The starting design is an 89-residue helical minibinder aimed at bacterial small ribosomal subunit protein bS20. All structures and binding outcomes here are computed predictions, not laboratory measurements.

Target sequence: MAMHKSAKTRIRRNARRNVLNTARRSGTRTAIKKVDEAVKAGDYAAAMEALKNAQPEIQRSAGKGLLHKRTASRKISRLSARVKTLKK

Starting binder sequence: SEEGEGGFSEEERRRLLRAAIEEAAEEMRDIVRAMLRDGVPEKQALLEFKEDVEIRAREKGLDYDIEKHPEDLDEIEEAFERLVAAARQ

The two are predicted to dock like this:
């Protein structure tokens, strides 16, 4: 059975949206990893910079429905708490 | 003993990962319950659980990337299934 034109258009849009969502999820994971790496290195300035970059990535993923809002808040809170341990 | 991620022995790596899984399952129970109530697909909730395990493993000192450890997926997914069952009760 041949697909209707509208079904083909939906499939192409869904595929493109999936690529964008995958890139955003990967970018968020990368941003979080950079915070973890800076904290492991004990570098407060680098950890603060990494956190500054990670917060908007996490919030953007939540705004796009890739993360539940409570998960996003928890990720930010946990990362912030770890960065604060370096402020000794 | 064999060295693993972050300079830990393989036994210590497994112990720390298992602790991360248990902590994620315990602490995410209310969040997973909220996700299910909000209609979040279980596949997305599983992805968020996997990411929480990864973060917790890194908090414990592991250089952990869940995508590089497919051998851990069965244990993580089994813990998630128990978490979903508990969240629905």
């Amino acid at each position: 059975m041949a697909m209707h034109k509208s079904a083909k258009t939906r499939i192409r849009r869904n595929a493109r949206r999936n690529v964008l969502n995958t890139a955003r999820r990967s970018g968020t994971r990368t941003a979080i990893k950079k915070v973890d790496e800076a904290v492991k290195a004990g570098d407060y300035a680098a950890a603060m910079e990494a956190l500054k970059n990670a917060q908007p990535e996490i919030q953007r993923s939540a705004g796009k429905g890739l993360l539940h809002k409570r998960t996003a808040s928890r990720k930010i809170s946990r990362l912030s708490a770890r960065v604060k341990t370096l402020k000794k | 003993s064999e060295e693993g991620e972050g300079g830990f022995s393989e036994e210590e790596r497994r112990r720390l990962l298992r602790a991360a899984i248990e902590e994620a399952a315990e602490e995410m129970r209310d969040i997973v319950r909220a996700m299910l109530r909000d209609g979040v697909p279980e596949k997305q909730a599983l992805l968020e659980f996997k990411e929480d395990v990864e973060i917790r493993a890194r908090e414990k000192g592991l250089d952990y990337d869940i995508e590089k450890h497919p051998e851990d997926l069965d244990e993580i997914e089994e813990a998630f299934e128990r978490l979903v069952a508990a969240a629905r009760q």

The binder lays two helices against a strongly basic surface. On helix 1, Glu27, Ile31, Met35 and Asp38 face the target's His68, Arg70, Arg74 and Arg78. On helix 2, Gln44 and Glu48 hydrogen-bond to the target loop spanning Gly65 to His68, while acidic side chains farther along and in the following loop pair with target Arg25, Arg29, Lys75 and Arg78. Each mutant is made from the running best, initially this design.

## D38L

What happens with D38L on helix 1? The mutant is predicted to bind far worse and is dropped. Binder Asp38 hydrogen-bonds to target His68, which a leucine side chain cannot do. That loss may be responsible, though the mutant cannot be reliably placed on the target.

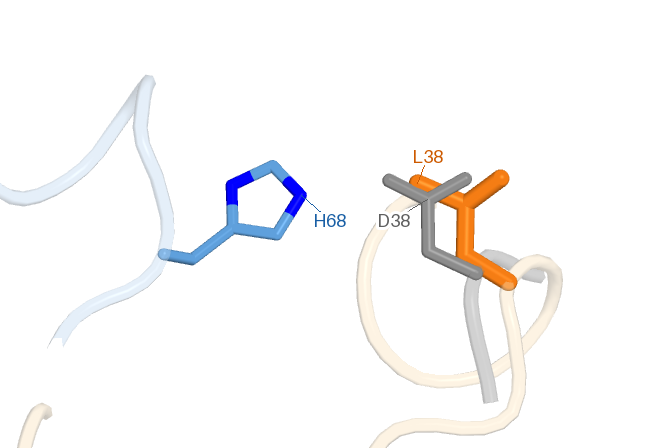
D38L is overlaid on the earlier pose near target His68, with the old side chain gray, the new one orange and the target blue. The close-ups each come from a single predicted structure, whose polar contacts are dashed; the discussion ignores those that don't recur across predictions.

## M28F

How does M28F on helix 1 fare? It outperforms in silico and becomes the running best. Both side chains only graze target Thr71, so the benefit may be indirect: binder Glu27 and Val40 gain contact with target Arg74 and His68, respectively, and binder Arg56 no longer lies near the like-charged Arg74.

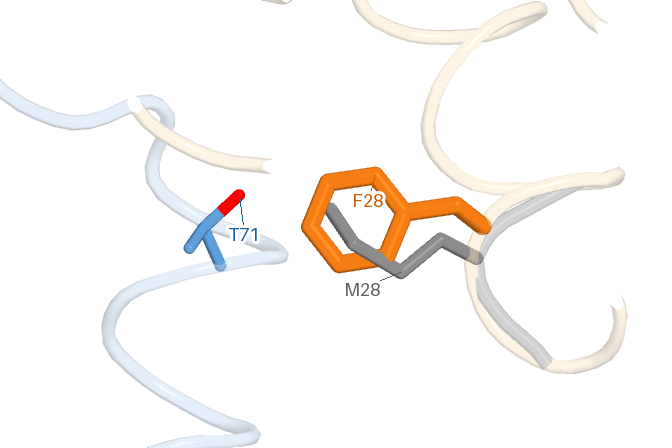
M28F is shown beside target Thr71, with the old binder overlaid on the new pose.

## Q44V, E51D and R56D

What do Q44V, E51D and R56D do together on helix 2? They are computed to be highly unfavorable and are discarded. Beforehand, binder Gln44 hydrogen-bonds to the backbone of target Gly65, Glu51 pairs with target Lys75, and Arg56 lies against target Arg78. Valine cannot make that side-chain hydrogen bond, but without a dependable model of the complex the cause stays open.

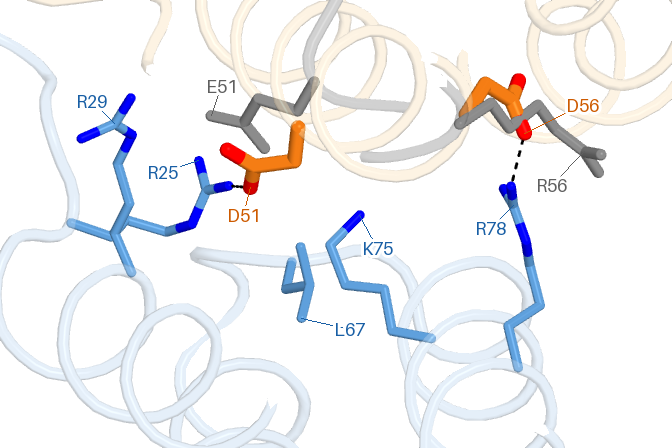
E51D and R56D appear with target Arg25, Arg29, Leu67, Lys75 and Arg78.

## E51D, D52E and I55E

What if E51D comes with its helix 2 neighbors D52E and I55E? This mutant is predicted to bind better, and all three are carried forward. Binder Glu55 keeps isoleucine's contact with target Ile32 and adds a salt bridge to Lys75, while position 51 switches its bridge from Lys75 to target Arg29. Position 52 remains marginal. The new pairing may outweigh losses elsewhere, including binder Glu27's bridge to target Arg78.

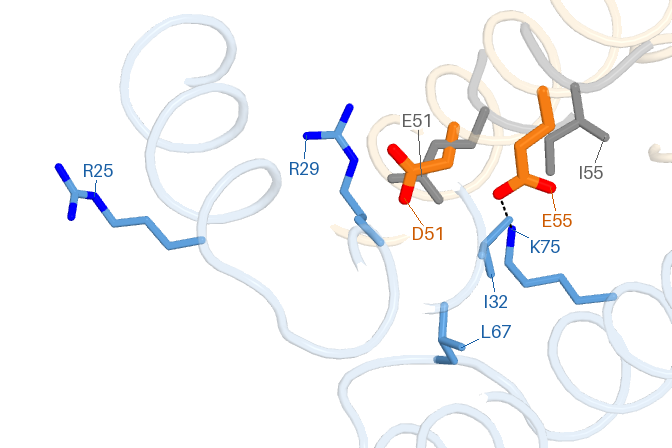
E51D and I55E are shown among target Arg25, Arg29, Ile32, Leu67 and Lys75.

## K43F and K50Q

How does helix 2 respond to K43F and K50Q? The pair underperforms in silico and is set aside. Binder position 43 trades contact with target Ala15 for Asn14 and Asn18, and Gln50 removes a positive charge near target Arg16 without finding a lasting partner. These contacts do not explain the decline.

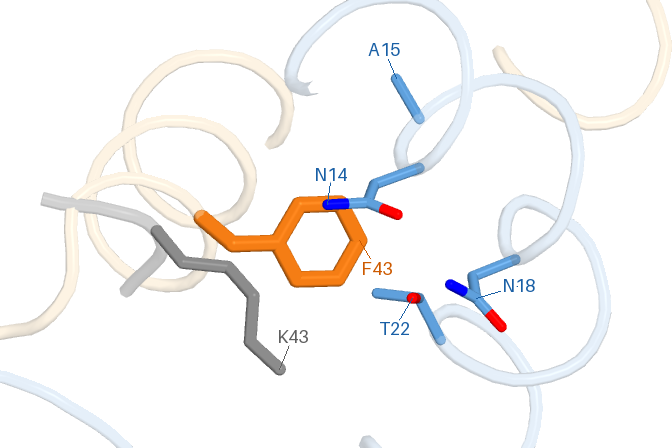
K43F appears with target Asn14, Ala15, Asn18 and Thr22.

## D38H and R56Y

What follows from D38H on helix 1 with R56Y on helix 2? Binding is predicted to be far worse, so neither is kept. The original residues touch target His68 and Arg78, respectively, whereas the mutant's placement is uncertain. Losing binder Asp38 is a plausible cause, given D38L, but the tyrosine may contribute.

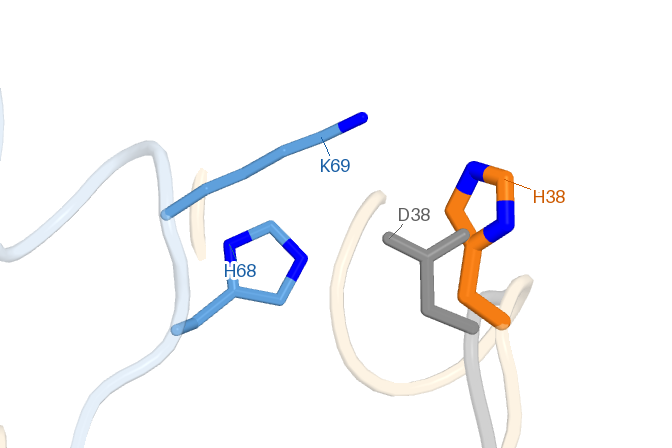
D38H is overlaid on the earlier pose beside target His68 and Lys69.

## D38Q

What about D38Q alone? It is computed to be strongly unfavorable and is rejected. Binder Gln38 still hydrogen-bonds to target His68, but no longer nestles against it, and the binder shifts. A hydrogen bond alone seems insufficient here: aspartate's charge or shorter reach probably matters.

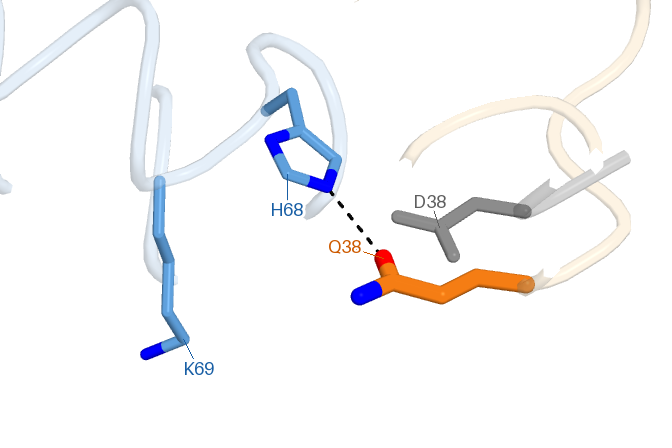
D38Q is shown with target His68 and Lys69.

## E27L, R58M and E81P

How do E27L, R58M and E81P, on helices 1, 2 and 3, fare? They underperform badly in silico and are dropped. The binder moves, and each position loses salt bridges: 27 to target Arg74, 58 to Asp36, and 81 to Lys8 and Arg12. The uncharged replacements cannot restore these, and proline may also disturb helix 3.

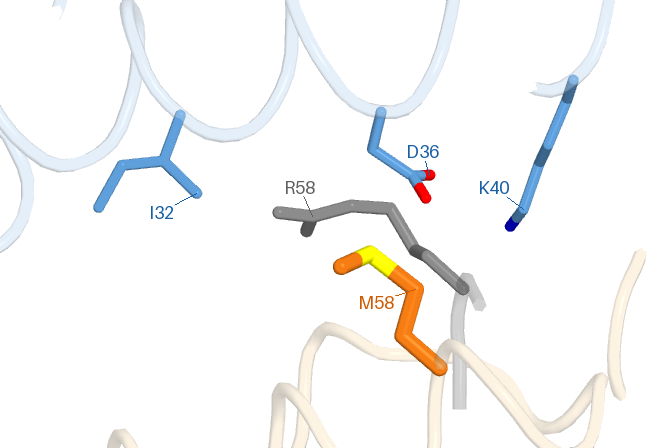
R58M appears with target Ile32, Asp36 and Lys40.

## A34D and R56A

What comes of A34D on helix 1 with R56A on helix 2? The mutant is predicted to bind better and becomes the running best. Binder Asp34 turns a glancing contact with target Arg70 into a salt bridge, and Ala56 removes a positive charge beside target Arg78. As the binder resettles, its Glu23 pairs with Arg78, its Glu52 with Lys75, and its Phe28 rests against Thr71. Both substitutions plausibly improve the charge match, though neither is tested alone.

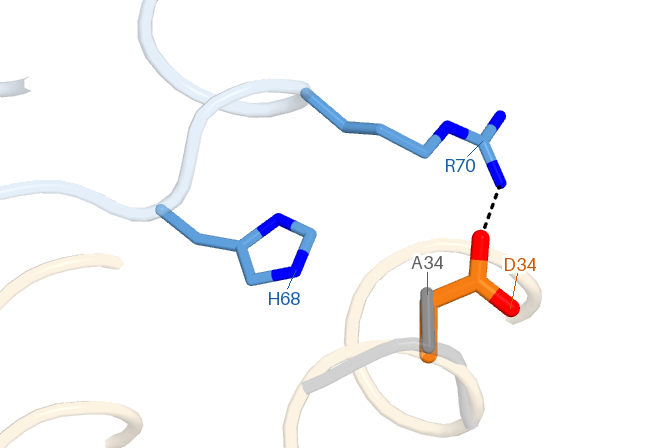
A34D is shown beside target His68 and Arg70.

## I31V

Does I31V on helix 1 make a difference? It is computed to be unfavorable, so isoleucine stays. Binder Ile31 lies against both Arg70 and Arg74 of the target, whereas valine, one carbon smaller, reaches only Arg74. Reduced packing may explain the result, along with the loss of binder Glu67's bridge to target Arg29.

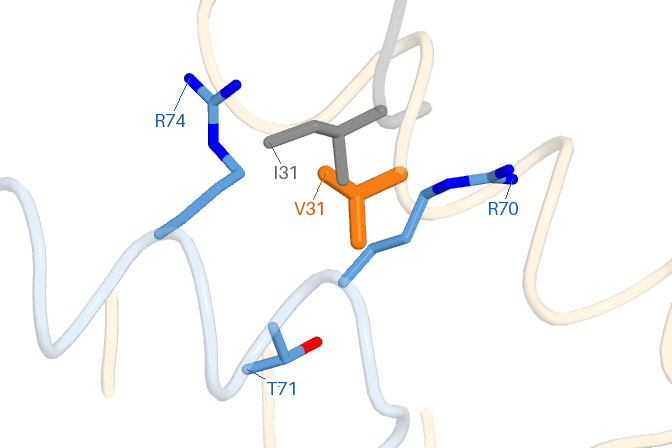
I31V appears with target Arg70, Thr71 and Arg74.

## I31V and D51Y

And if I31V is joined by D51Y on helix 2? Predicted binding is about the same, and the running best stands. Binder Val31 now keeps target Arg70 rather than Arg74. Binder Tyr51 gives up salt bridges to target Arg25 and Arg29 but still leans on Arg29. Since I31V alone underperforms, tyrosine may compensate, though the contacts do not show how.

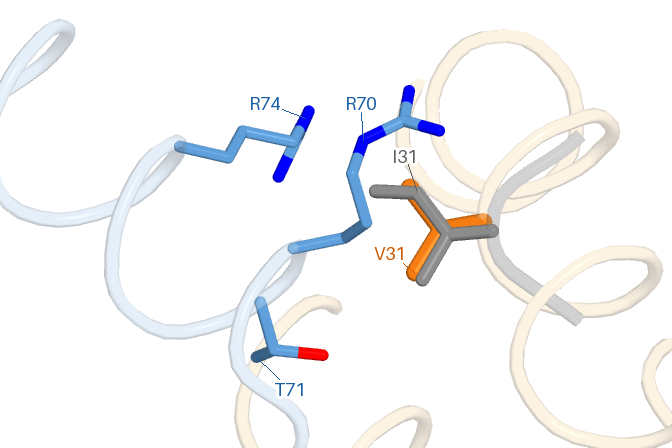
I31V in the double mutant is shown with target Arg70, Thr71 and Arg74.

## E26R

What does the charge reversal E26R do on helix 1? It is computed to be roughly neutral and is not adopted. Although the binder shifts, neither side chain makes lasting contact with the target, which probably explains the tolerance.

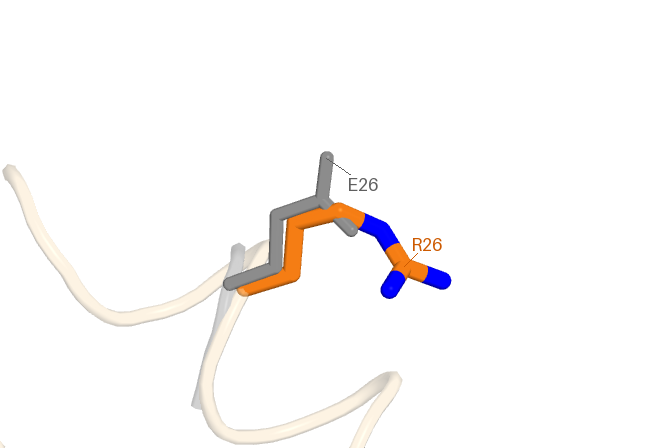
E26R is shown with no target residue near enough to draw.

## F28L, K43E and K60R

How does F28L on helix 1 combine with K43E and K60R on helix 2? The mutant underperforms in silico and is discarded. Binder Leu28 loses phenylalanine's contact with target Thr71, Glu43 gains a hydrogen bond to target Asn14, and position 60 remains unengaged. The binder moves, and its Asp38 fits less closely against target His68. The lost packing may outweigh the gains.

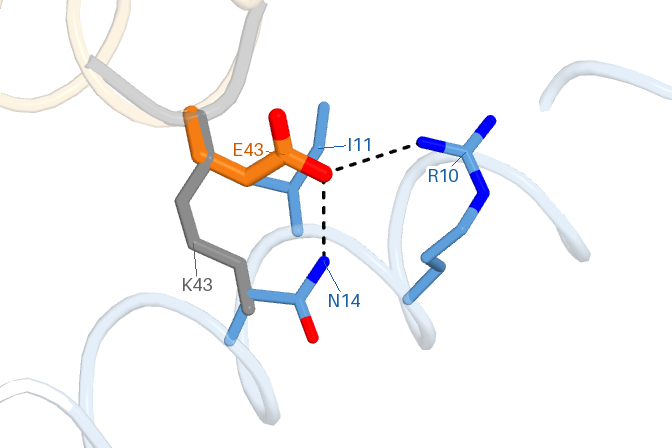
K43E appears with target Arg10, Ile11 and Asn14, with the old binder overlaid on the new pose.

## M35Y, Q44N and E67D

What is the effect of M35Y on helix 1, Q44N on helix 2 and E67D in the following loop? The mutant is predicted to bind much worse and is dropped. Binder Tyr35 adds a hydrogen bond to the backbone of target His68, and Asp67 keeps the bridge to target Arg29, but the shorter Asn44 loses target Gly65. That loss may contribute, as may a shift that costs binder Phe28, Ile31 and Asp34 some packing.

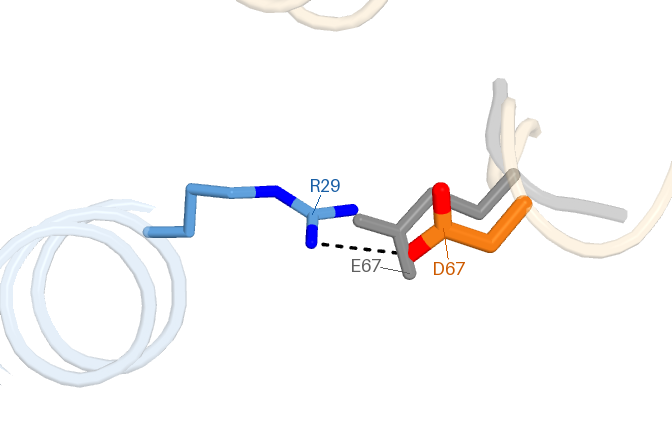
E67D is shown beside target Arg29.

## M35A, R58H and E59D

What about M35A on helix 1 with R58H and E59D on helix 2? The set is computed to be very unfavorable and is not kept. Binder Ala35 still touches target His68, and Asp59 bridges to target Arg82 as well as Arg78, but His58 loses arginine's bridge to target Asp36. This loss is one possible cause, and binder Glu55's parting from target Ile32 is another.

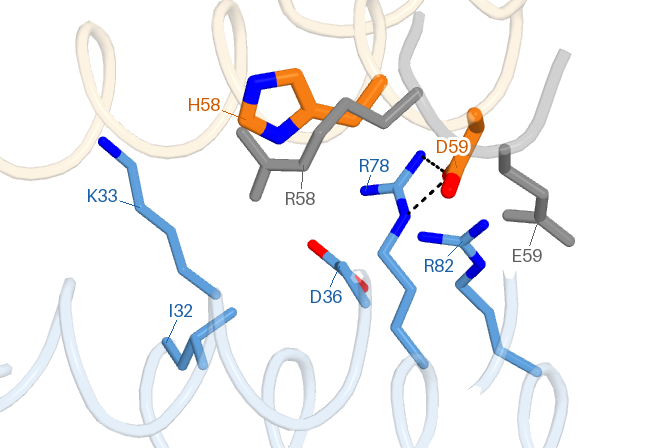
E59D and R58H appear with target Ile32, Lys33, Asp36, Arg78 and Arg82.

## D30W, Q44S and E67Q

How do D30W on helix 1, Q44S on helix 2 and E67Q in the loop fare? They underperform in silico, leaving the running best unchanged. In the shifted binder, Trp30 loses aspartate's faint contact with target Arg70, Ser44 loses the hydrogen bond to target Gly65, and neutral Gln67 merely brushes target Arg29. The two lost polar links offer a likely explanation.

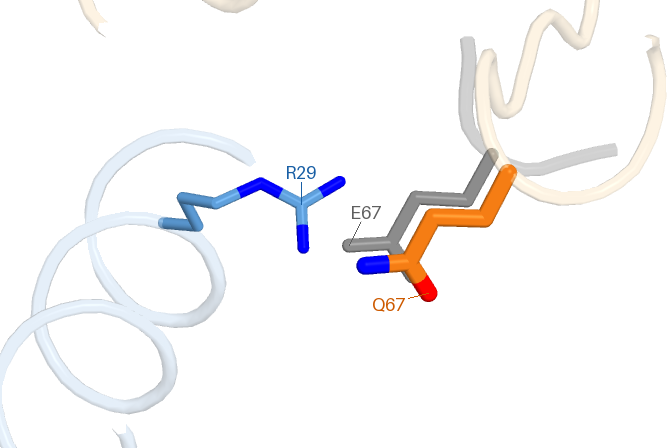
E67Q is shown near target Arg29.

## E48T, E52R and E67S

What results from E48T and E52R on helix 2 with E67S in the loop? The mutant is predicted to bind far worse and is rejected. Beforehand, binder Glu48 hydrogen-bonds to target Thr71 and the His68 backbone, Glu52 pairs with target Arg74 and Lys75, and Glu67 pairs with target Arg29. No trustworthy arrangement emerges afterward, plausibly because removing three acids and adding an arginine suits this basic surface poorly.

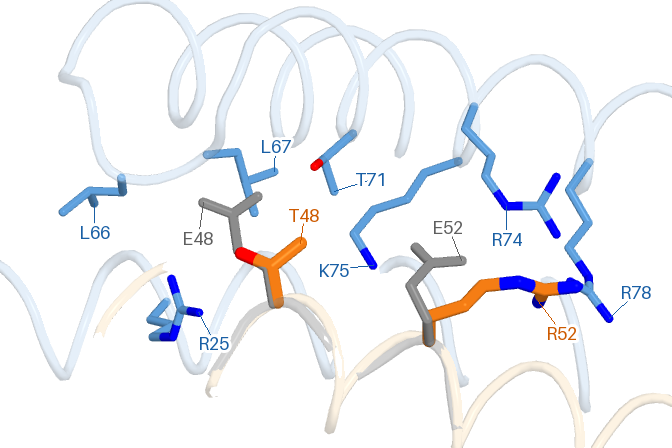
E48T and E52R are overlaid on the earlier pose near target residues including Leu67, Thr71, Arg74 and Lys75.

## The resulting design

The best design overall carries M28F, A34D, E51D, D52E, I55E and R56A. It far outperforms the start in silico, and its interface is modelled with confidence.

Final binder sequence: SEEGEGGFSEEERRRLLRAAIEEAAEEFRDIVRDMLRDGVPEKQALLEFKDEVEEAAREKGLDYDIEKHPEDLDEIEEAFERLVAAARQ

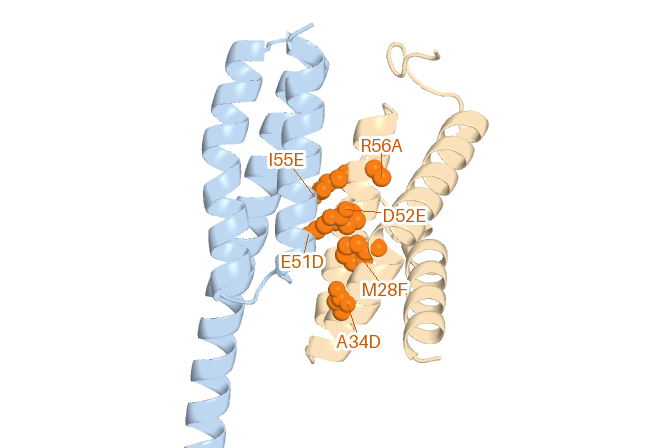
The whole final complex shows the target in pale blue and the binder in pale orange, with side chains that differ from the start as orange spheres.

The predictions favor an acidic binder face matched to the target's arginines and lysines. On helix 1, Glu23, Glu27 and Asp34 meet target Arg78, Arg74 and Arg70. Acids at binder positions 51, 54, 65 and 67 surround target Arg29, although 51 appears to accept tyrosine. Glutamates at 52, 55 and 59 engage target Arg74, Lys75 and Arg78. Binder Arg58 supplies the opposite charge where the target presents Asp36.

Around the target's loop, exact fit seems to matter. The predictions favor binder Asp38 most clearly, along with Gln44 and Glu48 for hydrogen bonds to the target backbone. They also favor sizeable nonpolar side chains nearby: binder Phe28 against target Thr71, Ile31 against Arg70 and Arg74, and Met35 against His68.

The computed outcomes argue against replacing binder Asp38 or trimming Ile31 on its own. With less certainty, since the evidence comes from combined substitutions, they also discourage shortening Gln44, giving up the salt bridge at 58, and placing positive charge at 52 or 56.